# Shaping a minibinder for a Serratia YmgB/AriR protein

The target is a Serratia protein of the YmgB/AriR family of biofilm development regulators. Its binding site is mostly helical, mixing nonpolar and charged side chains.

Target sequence: MRADSLSQDEIHKLKSIELIIGHCVVILLVKKMRISAENILSQIVIEMESTPDEDKFKLYRAALEFLGTNSKFPSLNNFNTSRK

Starting 65-residue minibinder: SLSKAEIIERAKKKAREIAAEELGESGIEIEHIIFSKSGDIVYVGVKTSDNNVIFVRIPVKDLED

Here is the predicted structure of the unmutated complex.
């Protein structure tokens, strides 16, 4: 198995996660809400529950778990971290 | 009729039980609590031993006696 290439299914999943997160960010901006991991996660849940399609539900769940896994950084509580 | 705070505490306890029973994970950390829009479901983000977060879906009805 080639470890340095993504399968077609992995590429599709990553693209779907990207689109879902981006869609949720746009909704938050329209609502004039802060862009935070917590608000994005909550918006993903809202969108996930409004879909009748089980396959789409699974993609929303994957986006939820991706962001939930990758959003807890010690220094990301505000935009003005000491990094740069 | 439970308060939101009581629902959250029961959801954390239930999520730890589910993680132990279904995932074989003990001592997990609760990372996220997310209510559904209607408030009838709570999603609990639990951090597994490989540092991934899995969301456990818990109907609020399962937390009420």
């Amino acid at each position: 198995m080639r470890a340095d290439s993504l399968s077609q299914d992995e590429i599709h999943k990553l693209k779907s996660i990207e689109l879902i997160i981006g869609h949720c960010v746009v909704i938050l901006l329209v609502k004039k809400m802060r862009i935070s991991a917590e608000n994005i996660l909550s918006q993903i849940v809202i969108e996930m529950e409004s879909t009748p399609d089980e396959d789409k539900f699974k993609l929303y769940r994957a986006a939820l778990e991706f962001l939930g896994t990758n959003s807890k950084f010690p220094s990301l509580n505000n935009f003005n971290t000491s990094r740069k | 009729s439970l308060s939101k705070a009581e629902i959250i505490e029961r959801a954390k306890k239930k999520a730890r039980e589910i993680a132990a029973e279904e995932l074989g994970e003990s001592g997990i950390e609760i990372e996220h609590i997310i209510f559904s829009k209607s408030g009838d479901i709570v999603y609990v983000g639990v951090k597994t031993s490989d540092n991934n977060v899995i969301f456990v879906r818990i109907p609020v009805k399962d937390l009420e006696d």

Every structure here is computed, and every verdict on binding is a prediction from a modeled interface rather than a measurement.

The binder approaches mainly through three strands. Its H32 and I34 lie against target L41, its Y43 against V45, M48 and E49, and its V53, I54 and F55 along the stretch from R61 to T69. Each design is compared with the parent sequence, meaning the best so far.

## 1. H32Y and S49P

Would you expect H32Y with S49P to help the binder engage the target? No, they should hinder engagement. Binder H32 hydrogen-bonds to the backbone of target G68; the longer tyrosine bonds to that of L64 instead. The pose shifts, and binder F55 loses its bond to R61. Binder position 49 makes no steady contact, though proline could share the blame.

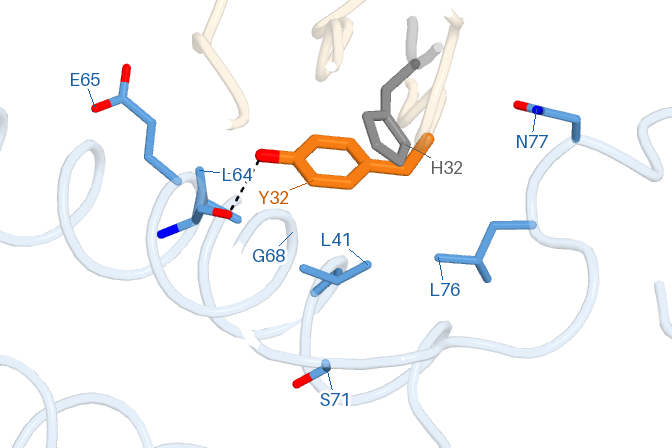
H32Y near target L41, L64 and G68, with the old side chain gray, the new one orange and target residues blue. Each close-up shows one of several predicted models, with close polar atoms joined by dashes; a bond that most other predictions lack is treated as absent in the text.

## 2. F35W

In which direction does F35W shift affinity? Neither; predicted affinity is about unchanged, and the parent sequence stays. Either ring only grazes target V45, so the extra bulk apparently finds little to cover.

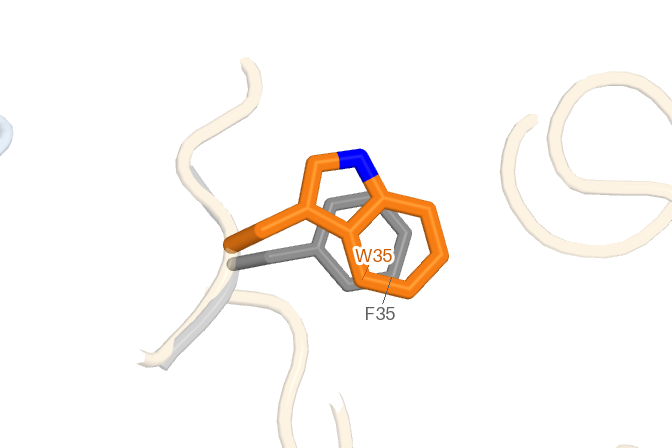
F35W, with no target residue close enough to draw.

## 3. F55Y and R57M

Could F55Y with R57M weaken the interaction? Yes, the predicted weakening is large. Tyrosine keeps phenylalanine's packing against target L64, E65 and G68, but its backbone no longer bonds to E65, and binder H32 loses G68. Binder position 57 has no steady contact. The added hydroxyl may fit poorly, but neither substitution is tested alone.

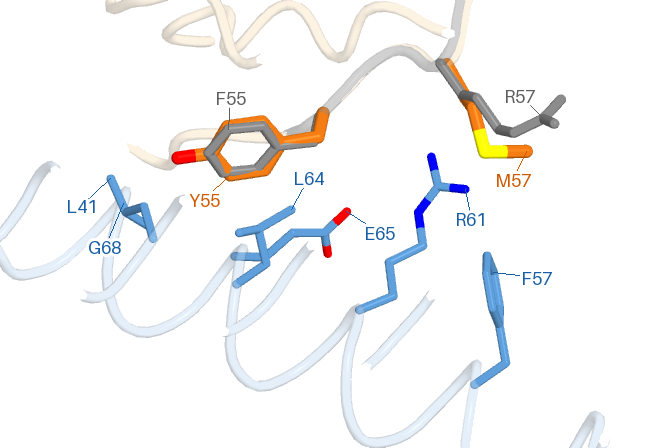
F55Y and R57M, with target R61, L64, E65 and G68.

## 4. K47R

What does K47R do to binding strength? Predicted strength increases, and this design becomes the parent sequence. Lysine has no lasting contact, whereas arginine rests against target T69 and hydrogen-bonds to its backbone. Its broad, donor-rich tip seems to gain enough to outweigh the like charge of nearby target K72.

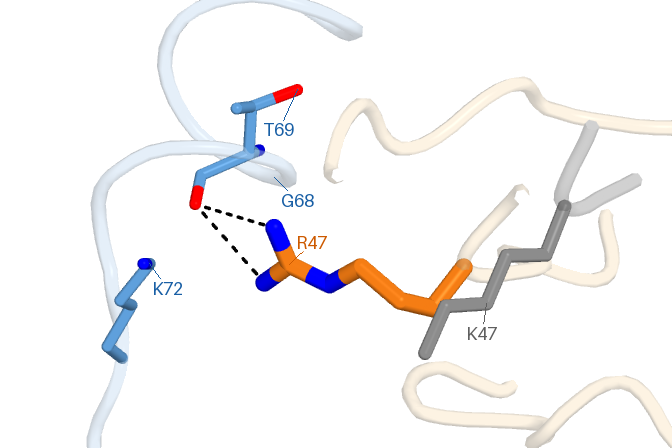
K47R beside target G68, T69 and K72.

## 5. I54A

Would I54A compromise the binder's hold? Unlikely; the modeled hold stays about the same. Both residues merely brush target E65, suggesting that isoleucine's bulk adds little here. The substitution is not kept.

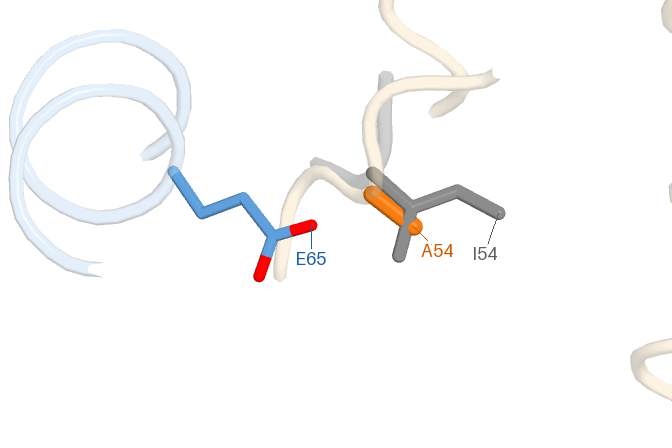
I54A beside target E65.

## 6. F55K

Would you expect F55K to help engagement? No, it should hinder it severely. Phenylalanine lies against target L64, E65 and G68, and a flexible, charged chain probably replaces that flat, nonpolar surface badly. The variant cannot be placed reliably, so its contacts are unknown.

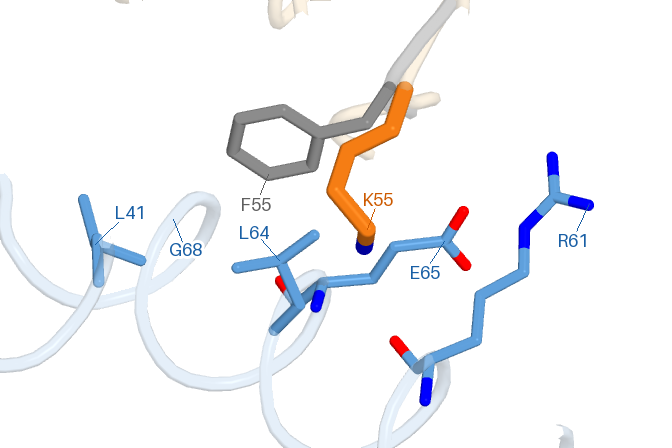
F55K laid onto the parent's pose, near target L64, E65 and G68.

## 7. K12N and V53K

Which way do K12N and V53K move affinity? Sharply downward, by prediction. Binder K53 retains valine's contacts with target G68 and T69 and adds a bond to the G68 backbone. However, the pose shifts: binder H32 and F55 lose G68, and new bonds to target L76 and N77 apparently fail to compensate. Binder position 12 stays off the interface.

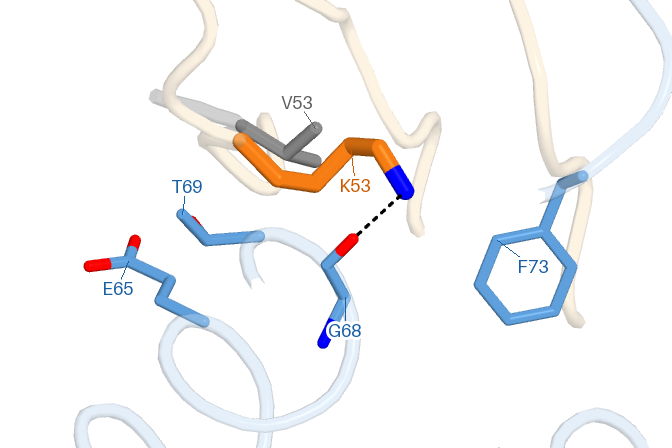
V53K near target G68, T69 and F73.

## 8. S36N and Y43W

Could S36N with Y43W weaken the interaction? Unlikely; they should strengthen it, and both join K47R in the parent sequence. Where serine only skims the target, binder N36 packs against E49 and hydrogen-bonds to it. Tryptophan preserves tyrosine's E49 bond and packing on V45 and M48, while its larger ring system reaches target F57 and R61. Either substitution, or both, could supply the gain.

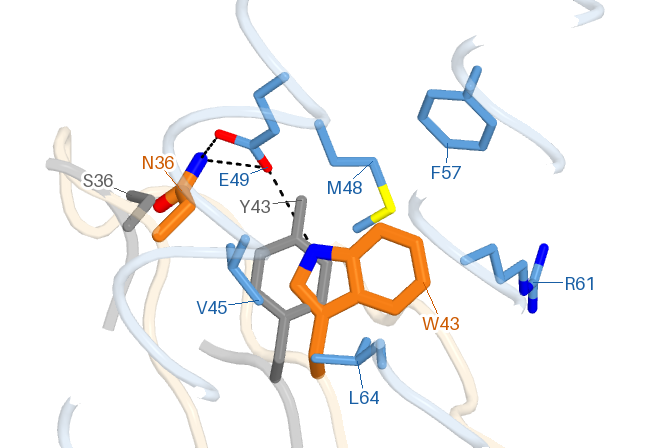
Y43W and S36N with target V45, M48, E49, F57 and R61.

## 9. N36H and V53Q

How do N36H and V53Q affect binding strength? Computed strength falls steeply. Histidine touches target V45 and E49 but lacks asparagine's hydrogen bond. Glutamine loses valine's packing on target T69, binder R47 stops packing there too, and H32 loses G68. Both ends of the interface change, so the cause cannot be isolated.

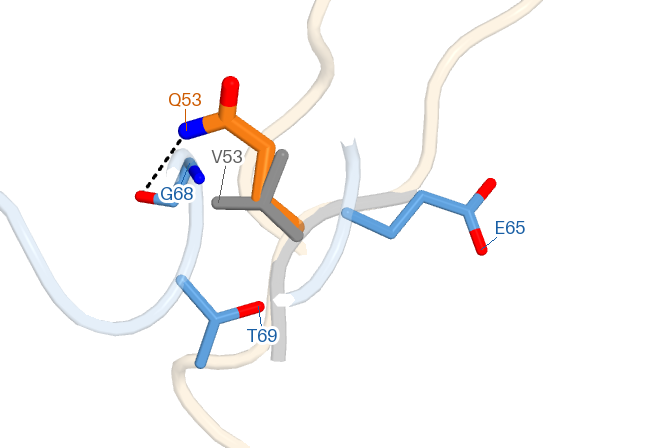
V53Q near target E65, G68 and T69.

## 10. K12E and K37E

Would K12E with K37E compromise the hold? Probably not; the predicted hold is similar, and neither is retained. Binder E37 settles against target I46, which lysine only grazes, while position 12 remains out of steady contact. Together, these charge reversals appear tolerated.

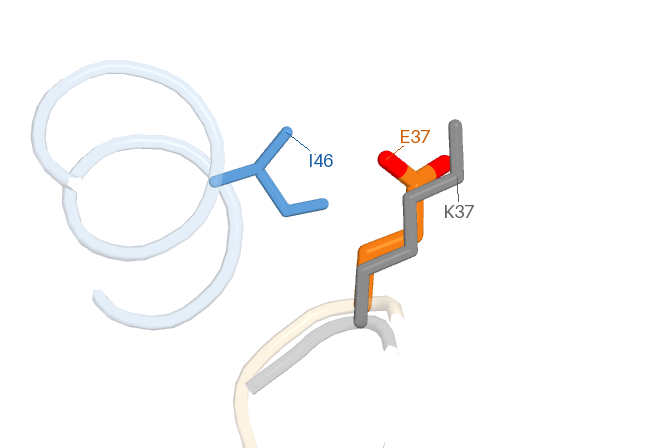
K37E beside target I46.

## 11. W43Q

Would you expect W43Q to aid engagement? No, modeled engagement is far worse. Glutamine can donate a hydrogen bond, but probably cannot replace the ring spanning target V45, M48, F57 and R61. No trustworthy pose emerges to confirm this.

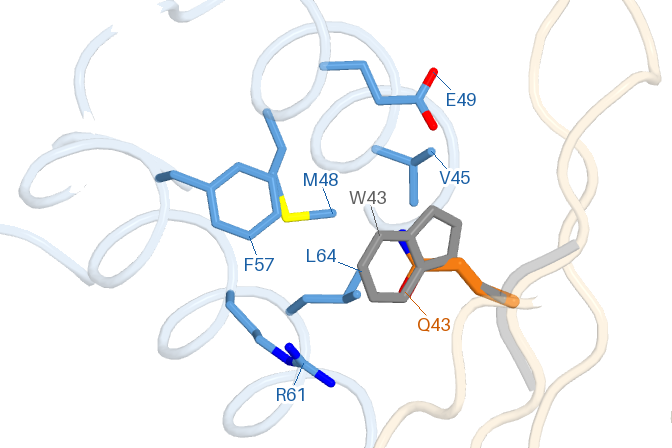
W43Q laid onto the parent's pose, near target V45, M48, F57 and R61.

## 12. H32F and W43Y

In which direction do H32F and W43Y shift affinity? Downward; it is expected to drop. Binder F32 still touches target L41 and G68 but has no side-chain donor for the G68 backbone. Y43 bonds to target E49 yet falls short of F57 and R61. Either loss may matter.

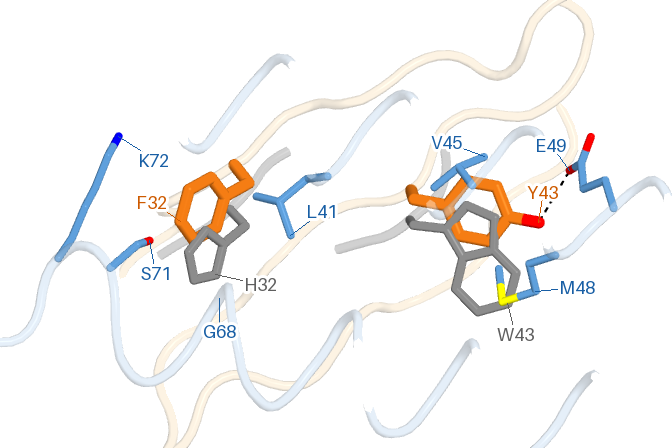
W43Y and H32F with target L41, V45, M48, E49 and G68.

## 13. E31R and W43F

Could E31R with W43F weaken the interaction? Yes, greatly, according to the prediction. Phenylalanine keeps target V45 and M48 but gives up F57, R61 and the E49 bond. Binder R31 bonds to the backbone of target S71, where glutamate hardly meets the target. The pose shifts and binder R47 leaves T69, so both substitutions may contribute.

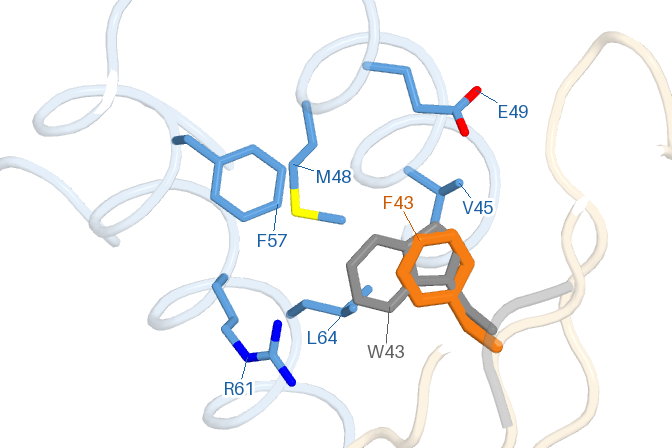
W43F near target V45, M48, E49 and F57.

## 14. W43L

What is the impact of W43L on binding strength? Predicted strength decreases. Of tryptophan's target partners, leucine keeps only V45. A new salt bridge from binder R57 to target E49 may soften the loss, but being nonpolar seems insufficient at position 43.

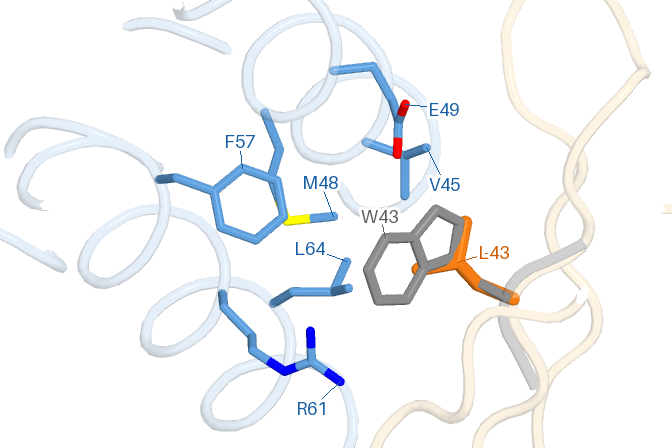
W43L near target V45, M48, E49 and F57.

## 15. L23Y and I34V

Would L23Y with I34V loosen the hold? Unlikely; the computed hold is comparable, and the parent sequence stands. Valine, also branched and nonpolar, preserves isoleucine's packing on target L41, S42 and V45. Binder position 23 has no regular target partner either way.

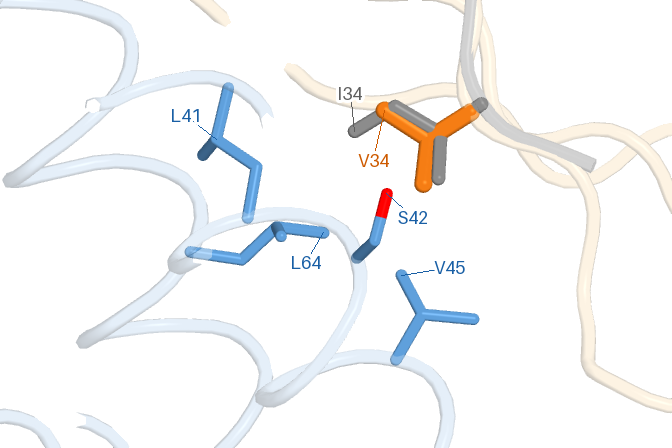
I34V beside target L41, S42 and V45.

## 16. E9F and F55L

Would you expect E9F with F55L to help engagement? No, they should hinder it greatly. Leucine keeps the backbone bonds to target R61 and E65 and the packing on L64 and E65, while binder position 9 remains off the interface. Binder D40 now approaches the like-charged target E49, but the contacts do not readily explain so large a loss.

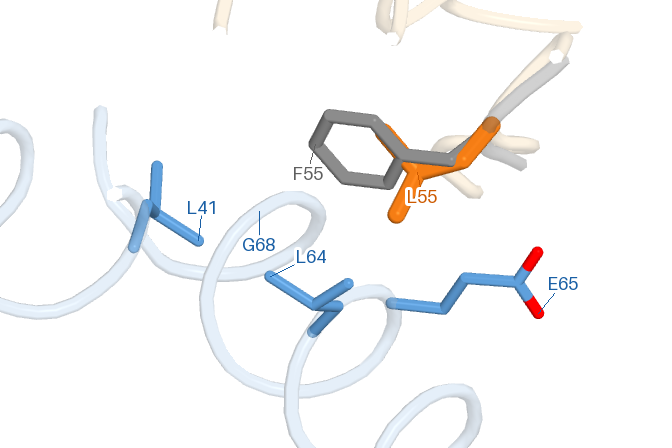
F55L near target L41, L64, E65 and G68.

## 17. I7V and K12E

Which way do I7V and K12E move affinity? Neither way appreciably, by prediction, and they are not kept. Both sit in the binder's first helix, without steady target contact before or after.

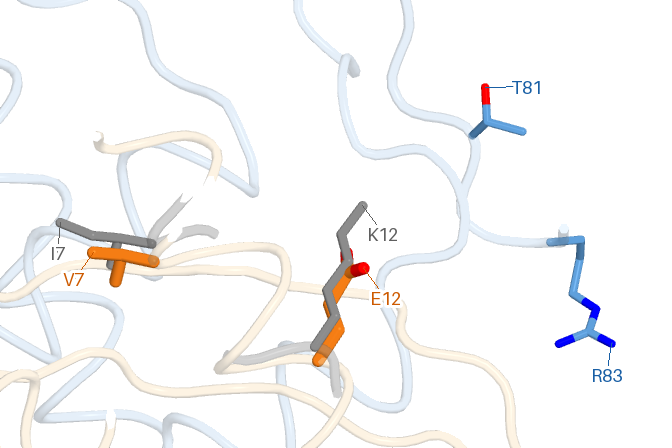
K12E and I7V with target T81 and R83.

## What this target wants

The best overall is design 8, carrying S36N, Y43W and K47R. It is predicted to bind far better than the start, with a confidently modeled interface.

Final sequence: SLSKAEIIERAKKKAREIAAEELGESGIEIEHIIFNKSGDIVWVGVRTSDNNVIFVRIPVKDLED

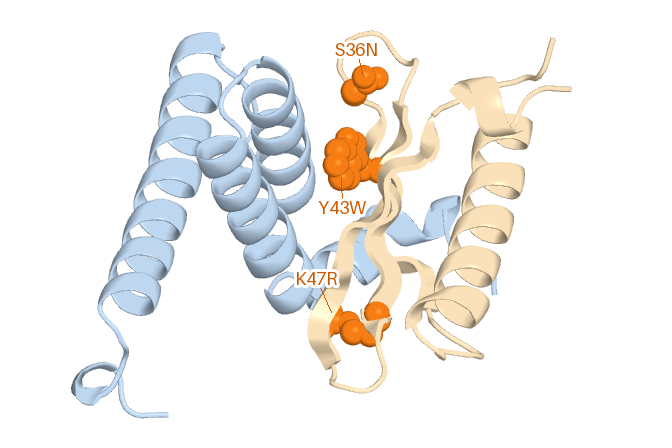
The final complex, with the target pale blue, the binder pale orange and the side chains changed by S36N, Y43W and K47R as orange spheres.

The predictions favor a large aromatic with a hydrogen-bond donor at binder position 43, where tryptophan covers target V45, M48, F57 and R61 and shares E49 with binder N36. Across the site, they favor donors for the target backbone: H32 for G68 and R47 for T69. Phenylalanine at 55 and branched nonpolar residues at 34 and 53 complete the packing, although the evidence for 32, 34, 36 and 53 comes only from paired substitutions.

They disfavor shrinking W43, replacing F55, or placing long polar chains at 53, and designs that lose the bond from position 32 to target G68 consistently fare worse. Substitutions at the binder's fringe positions 35, 37 and 54 make little predicted difference.